# Shaping a minibinder against NusB

The binder covers a mostly helical surface of NusB, a transcription antitermination protein from Shewanella oneidensis. This surface mixes hydrophobic patches, charged side chains and an exposed loop backbone.

Target sequence: MKPSERRKARRLAVQAIYSWQLSGNNIADVEHEFLTEQSLDGVDVAYFRELFAGVATKKTQLDELIIPHLDRPIDEVSPVEKAIVRLAAYELTFRKDVPFKVAINEAIELAKAFGADESHKFVNGLLDKLVARK

Starting binder, 66 residues: MTRDEFHEIADRLLAAVRRGDRDPDEIARLVEEAFEAVGSMDDPEQREFFAFLLREVVRQYRKRAR

All structures and binding effects here are computed, not measured in a laboratory. Each step mutates the template, the best design so far. Residues belong to the binder unless marked as the target's.

## Step 1: H7Y and Q60E

His7, in helix 1, packs against target Val80, Gly115 and Ala116 and hydrogen-bonds to the target's Phe114 backbone. Gln60, in helix 3, touches target Leu22 and Ser23. Is there any binding benefit from H7Y with Q60E?

Prediction: Yes, a benefit. Tyr7 preserves histidine's contacts, perhaps filling the space better, while Glu60 keeps only target Leu22. Either could be responsible. Both enter the template.

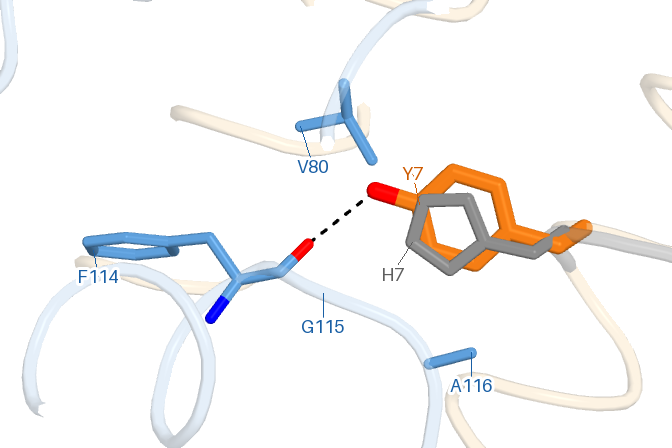
H7Y near target Val80 and Phe114, with the old side chain gray, the new one orange and target residues blue. Throughout, dashed lines are the polar contacts of just the one model drawn; the discussion ignores those that don't recur across predictions.

## Step 2: R3Y and D4L

In helix 1, Arg3 hydrogen-bonds to the backbone of target Lys112 and Gly115 and pairs with target Asp117, whose backbone binds Asp4. Would R3Y with D4L set the binder back?

Prediction: Yes, binding worsens. Both replacements merely graze the loop, suggesting that it needs polar partners. The template stays.

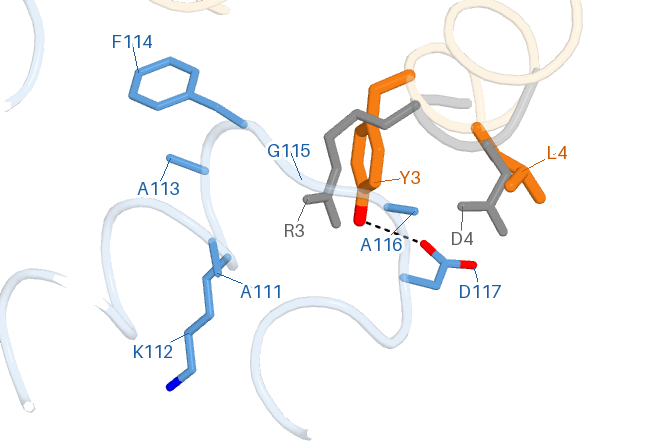
R3Y and D4L beside target Lys112, Gly115 and Asp117.

## Step 3: F50Y and E56K

In helix 3, Phe50 rests on target Phe114, while Glu56 touches target Tyr18 and hydrogen-bonds to target Ser19. Are F50Y and E56K likely to hurt the interaction?

Prediction: Yes, they likely hurt it. Tyr50 adds backbone hydrogen bonds and Lys56 pairs with target Glu33, but Lys56 loses the Tyr18 contact and Ser19 bond, and Phe49 leaves target Val80. Lost packing may outweigh the polar gains. Neither is kept.

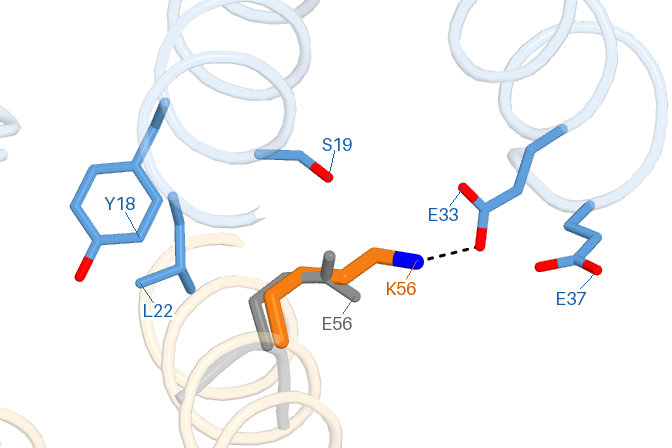
E56K among target Tyr18, Ser19 and Glu33.

## Step 4: A10N and E45D

Ala10, in helix 1, has no steady contact. Glu45, in helix 3, touches target Phe114 and forms a salt bridge with target Arg11. How do A10N and E45D affect binding strength?

Prediction: Binding strength increases. The shorter Asp45 keeps the bridge and adds a hydrogen bond from its backbone to target Arg11, while Asn10 brushes target Tyr18. Either may help, and both join the template.

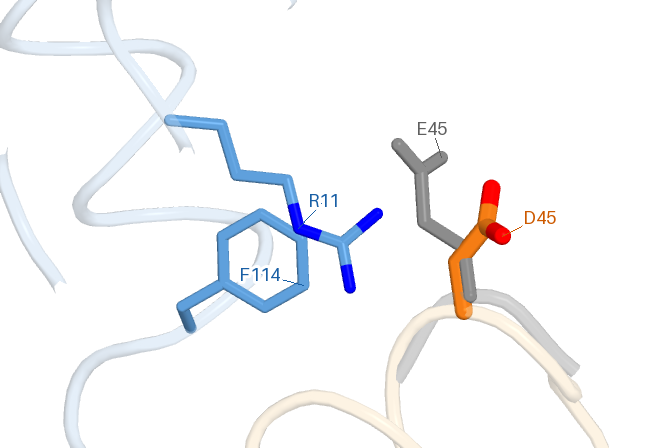
E45D beside target Arg11 and Phe114.

## Step 5: F49Y and F50V

Phe49, in helix 3, packs against target Val14, Gln15 and Phe114, the last shared with Phe50. Do F49Y and F50V improve recognition?

Prediction: No, recognition worsens sharply. Tyr49 shifts to hydrogen-bond with target Arg11, Val50 scarcely reaches target Phe114, and Asp45 loses its salt bridge. The added hydroxyl and shortened neighbor may together disrupt the hydrophobic center. Both are dropped.

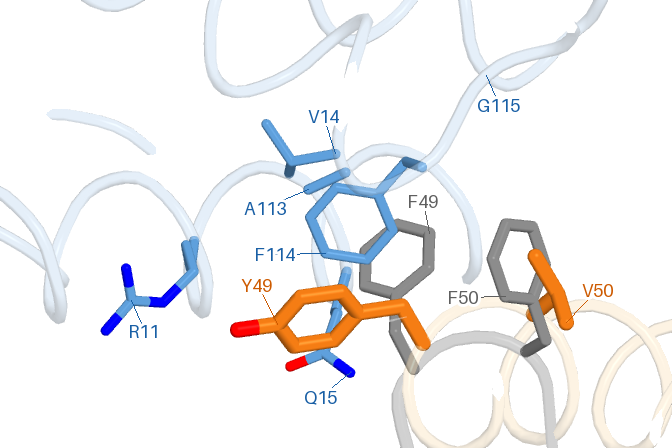
F49Y and F50V near target Arg11, Val14 and Phe114.

## Step 6: E48D, F52T and E56V

Along helix 3, Glu48 pairs with target Arg11, Phe52 lies against target Gln15 and Phe34, and Glu56 bonds to target Ser19. Can E48D, F52T and E56V be regarded as beneficial?

Prediction: No, together they are inconsequential. Thr52 adds hydrogen bonds to target Gln15 and Gln38, but Asp48 loses the salt bridge and Val56 the hydrogen bond. Gains and losses may cancel. The template stays.

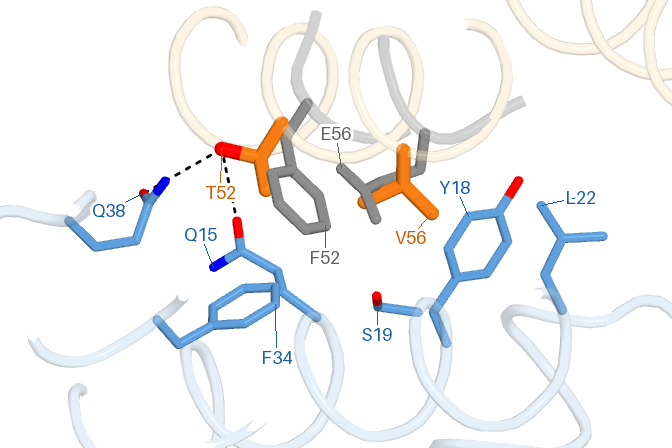
F52T and E56V near target Gln15, Ser19 and Gln38.

## Step 7: R3K, D21S and F52T

Arg3 grips the target loop, Asp21 sits in a binder loop without steady contact, and Phe52 touches target Gln15 and Phe34. Does binding gain from R3K, D21S and F52T?

Prediction: Yes, it gains. Lys3 keeps the backbone bonds without the salt bridge to target Asp117, and Ser21 remains unengaged. Thr52 retains the packing and bonds to target Gln15 and Gln38, a plausible but unisolated contribution. All three carry forward.

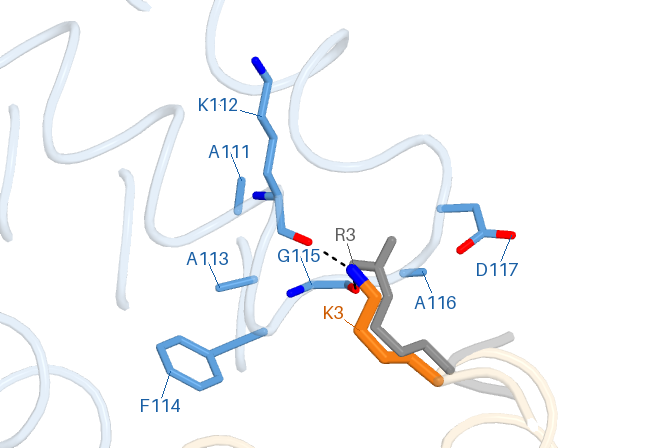
R3K beside target Lys112, Gly115 and Asp117.

## Step 8: L14N, E56P and E60R

Leu14, in helix 1, grazes target Tyr18 and Leu22. Glu56 bonds to target Ser19, and Glu60 touches target Leu22 and Ser23. Would L14N, E56P and E60R be a setback?

Prediction: Yes, binding worsens greatly. Asn14 reaches target Asp75 and Pro79, and Arg60 target Asn25, but Phe49 and Val57 lose hydrophobic contacts. Proline, lacking a backbone NH, may distort helix 3. None is kept.

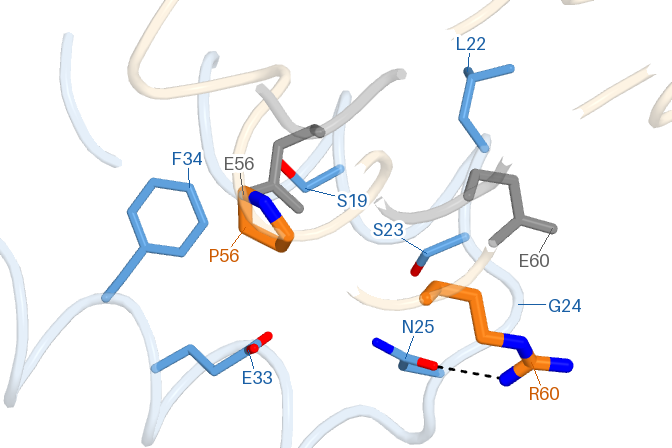
E56P and E60R near target Ser19, Ser23 and Asn25.

## Step 9: E56V and R66Q

Glu56 bonds to target Ser19 but lies near the like charges of target Glu33 and Glu37. Terminal Arg66 has no steady contact. Might E56V with R66Q harm the interaction?

Prediction: No, it probably stays the same. Val56 packs against target Tyr18 and Ser19, and Gln66 stays unengaged. Relief from repulsion may offset the lost hydrogen bond. The template stays.

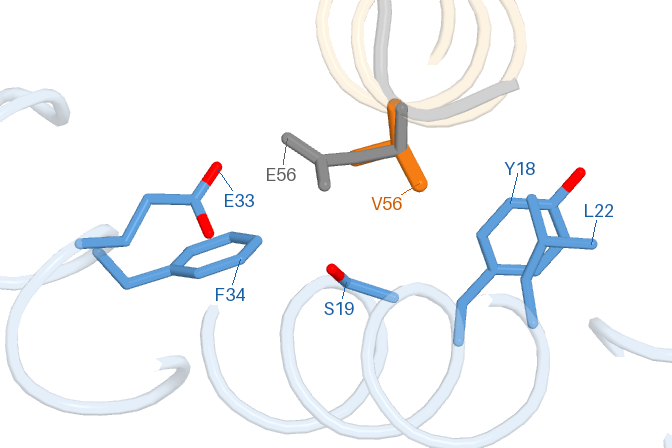
E56V near target Tyr18, Ser19 and Glu33.

## Step 10: Q46L and E56V

Gln46, in helix 3, touches target Phe114 and bonds to the target's Ala113 backbone, while Glu56 bonds to target Ser19. What do Q46L and E56V do to binding strength?

Prediction: Binding strength decreases. Leu46 and Val56 still pack, but their side chains cannot hydrogen-bond. Losing polar anchors at both sites may be too costly. Neither is kept.

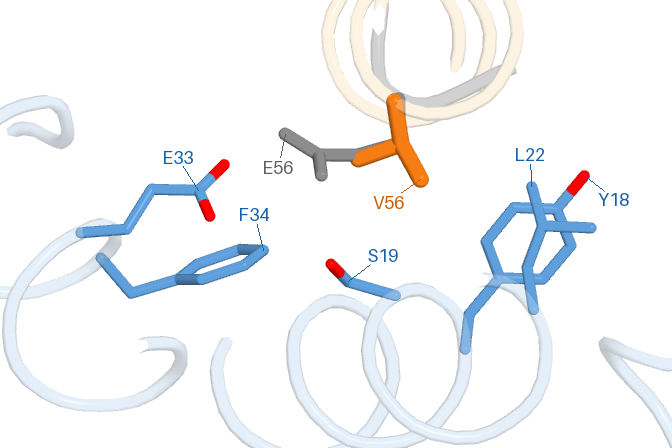
E56V beside target Tyr18 and Ser19.

## Step 11: R59K

Arg59, in helix 3, forms salt bridges with target Glu33 and Glu37. Does R59K confer improved recognition?

Prediction: No, recognition is essentially unaffected. Lys59 pairs only with target Glu37, so a positive charge nearby may be enough. The template keeps arginine.

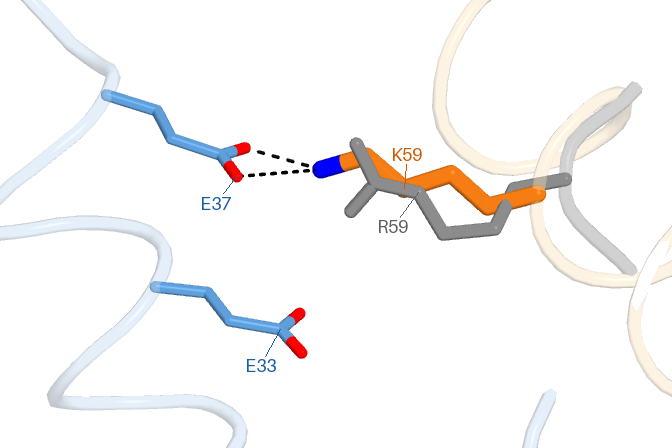
R59K facing target Glu33 and Glu37.

## Step 12: Y7R and E60L

Tyr7 packs between target Val80 and the loop, bonding to the target's Phe114 backbone. Glu60 touches target Leu22 and Ser23. Are Y7R and E60L beneficial for engaging the target?

Prediction: No, they are detrimental. Arg7 pairs with target Glu81 but gives up Val80 and the backbone bond, and Leu60 makes only faint contact. A salt bridge may be a poor substitute for a fitted ring. Both are dropped.

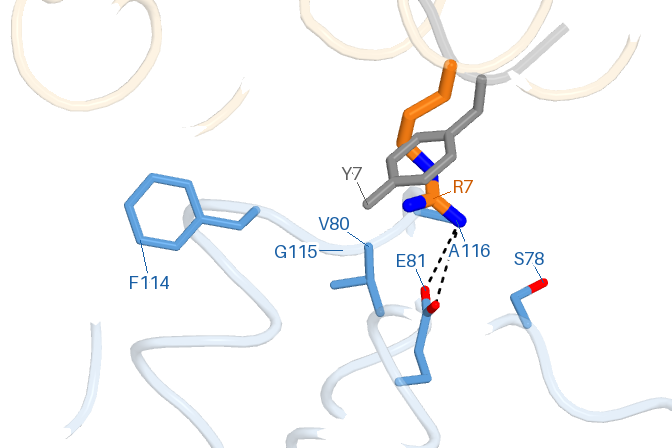
Y7R near target Val80, Glu81 and Phe114.

## Step 13: F50W, E60Y and R64K

Phe50 rests on target Phe114 and Glu60 on target Leu22 and Ser23. Arg64, late in helix 3, brushes target Leu22. Is there any benefit from F50W, E60Y and R64K?

Prediction: None, they are a liability. Trp50 packs against target Val80 and bonds to the Phe114 backbone, Tyr60 keeps its neighbors, and Lys64 loses contact. Val57 leaves target Tyr18, so the larger rings may unseat the helix. The template stays.

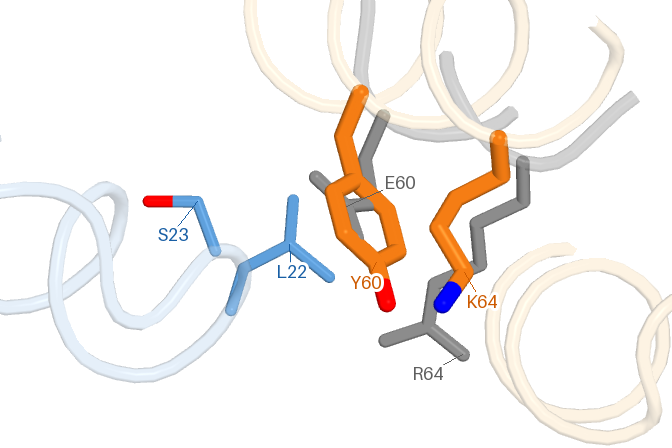
E60Y and R64K near target Leu22 and Ser23.

## Step 14: G39A and Q46L

Gly39, in helix 2, has no steady contact, while Gln46 bonds to target Ala113 and touches target Phe114. Would G39A with Q46L be a move backward?

Prediction: No, more like standing still. Ala39 remains unengaged, and Leu46 keeps the packing without the bond. Compared with step 10, this suggests that the loss is tolerable while Glu56 remains, although Ala39 could compensate. Neither is kept.

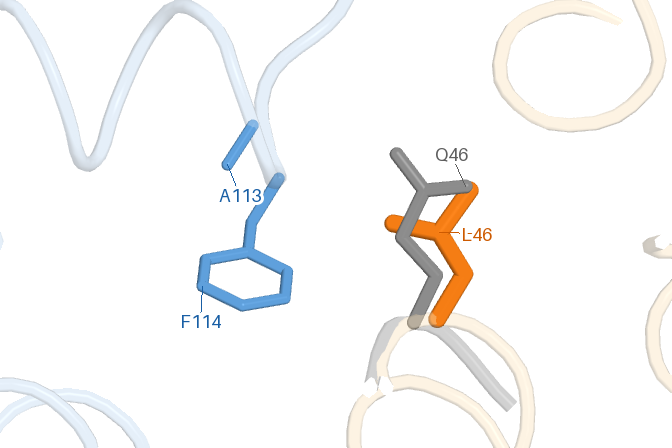
Q46L beside target Ala113 and Phe114.

## Step 15: D45H

Asp45 packs against target Arg11 and forms a salt bridge with it. Is D45H likely to hurt the interaction?

Prediction: No, it probably stays the same. His45 keeps the packing without the bridge, suggesting that this charge pair is dispensable. The template keeps aspartate.

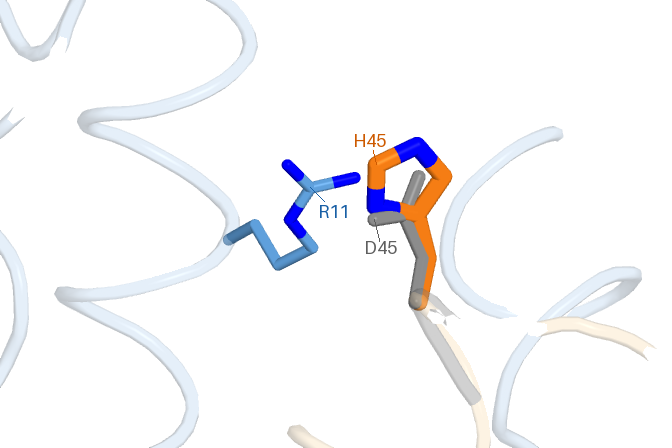
D45H beside target Arg11.

## Step 16: F50M

Phe50 packs against target Phe114. What is the impact of F50M on binding strength?

Prediction: Binding strength increases. Met50 holds the same contact, while Phe49 regains target Val80, Asp45 reaches target Phe114 and Leu14 meets target Leu22. Flexible methionine may let its neighbors settle better than a rigid ring does. It enters the template.

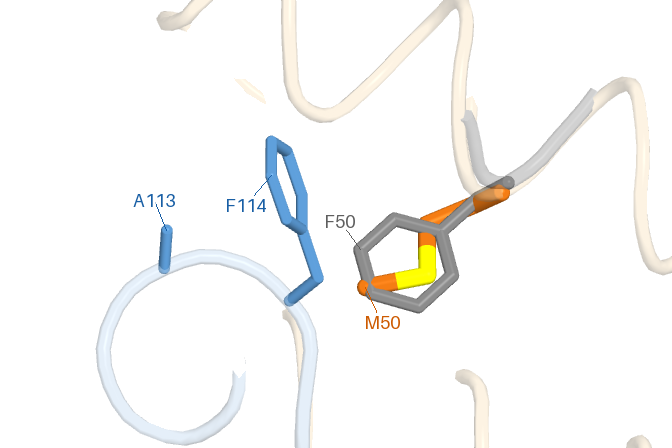
F50M near target Ala113 and Phe114.

## Step 17: K3Q, E48R and V57P

Lys3 bonds to the target's loop backbone, Glu48 grazes target Gln15, and Val57, in helix 3, packs against target Tyr18 and Leu22. Do K3Q, E48R and V57P improve recognition?

Prediction: No, recognition worsens sharply. Gln3 still binds the loop and Arg48 remains peripheral, but Pro57 loses valine's packing and may bend the helix, making it the likeliest cause. None is kept.

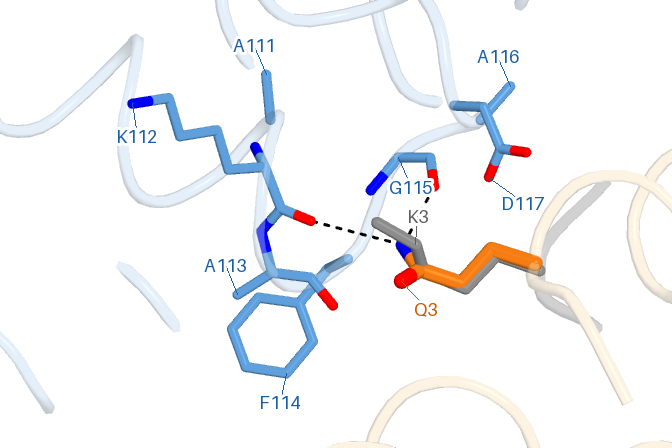
K3Q beside target Lys112, Ala113 and Gly115.

## Step 18: D45N, R59K and E60R

Asp45 pairs with target Arg11, Arg59 with target Glu33 and Glu37, and Glu60 touches target Leu22 and Ser23. Can D45N, R59K and E60R be considered beneficial?

Prediction: No, they are strongly detrimental. Asn45 makes little contact, Lys59 keeps only target Glu37, and Arg60 bonds to the target's Leu22 backbone as Val57 and Lys63 lose contacts. Since R59K and D45H were each tolerated earlier, suspicion falls on Arg60 or the combination. The template stays.

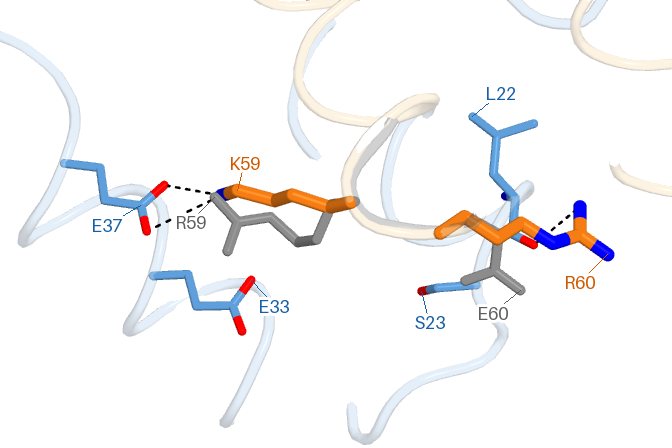
E60R and R59K near target Leu22, Ser23, Glu33 and Glu37.

## What this target wants from a binder

The best design comes from step 16 and carries R3K, H7Y, A10N, D21S, E45D, F50M, F52T and Q60E. It is predicted to bind far better than the starting design, with a confidently modelled interface.

Final sequence: MTKDEFYEINDRLLAAVRRGSRDPDEIARLVEEAFEAVGSMDDPDQREFMATLLREVVREYRKRAR

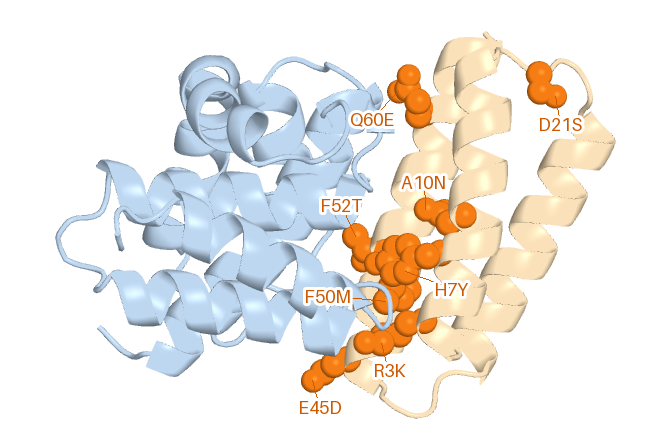
The final complex, with the target pale blue, the binder pale orange and side chains that differ from the start as orange spheres.

The predictions favor a hydrophobic center on helix 3: Phe49 and flexible Met50 against target Phe114, with Leu53 and Val57 against target Tyr18. On helix 1, they favor tyrosine at position 7 beside target Val80, and polar residues at 3 and 4 that bind the loop backbone.

Around this center, the favored design has small, polar Thr52 toward target Gln38, a positive charge at 59 toward target Glu37, and glutamate at 60. Positions 45, 46 and 56 appear more tolerant, though not to losing the hydrogen bonds at 46 and 56 together.

The predictions argue against proline within helix 3, arginine at 60, valine or larger rings at 50, and trading established packing for new polar contacts, although these warnings all rest on combined mutations.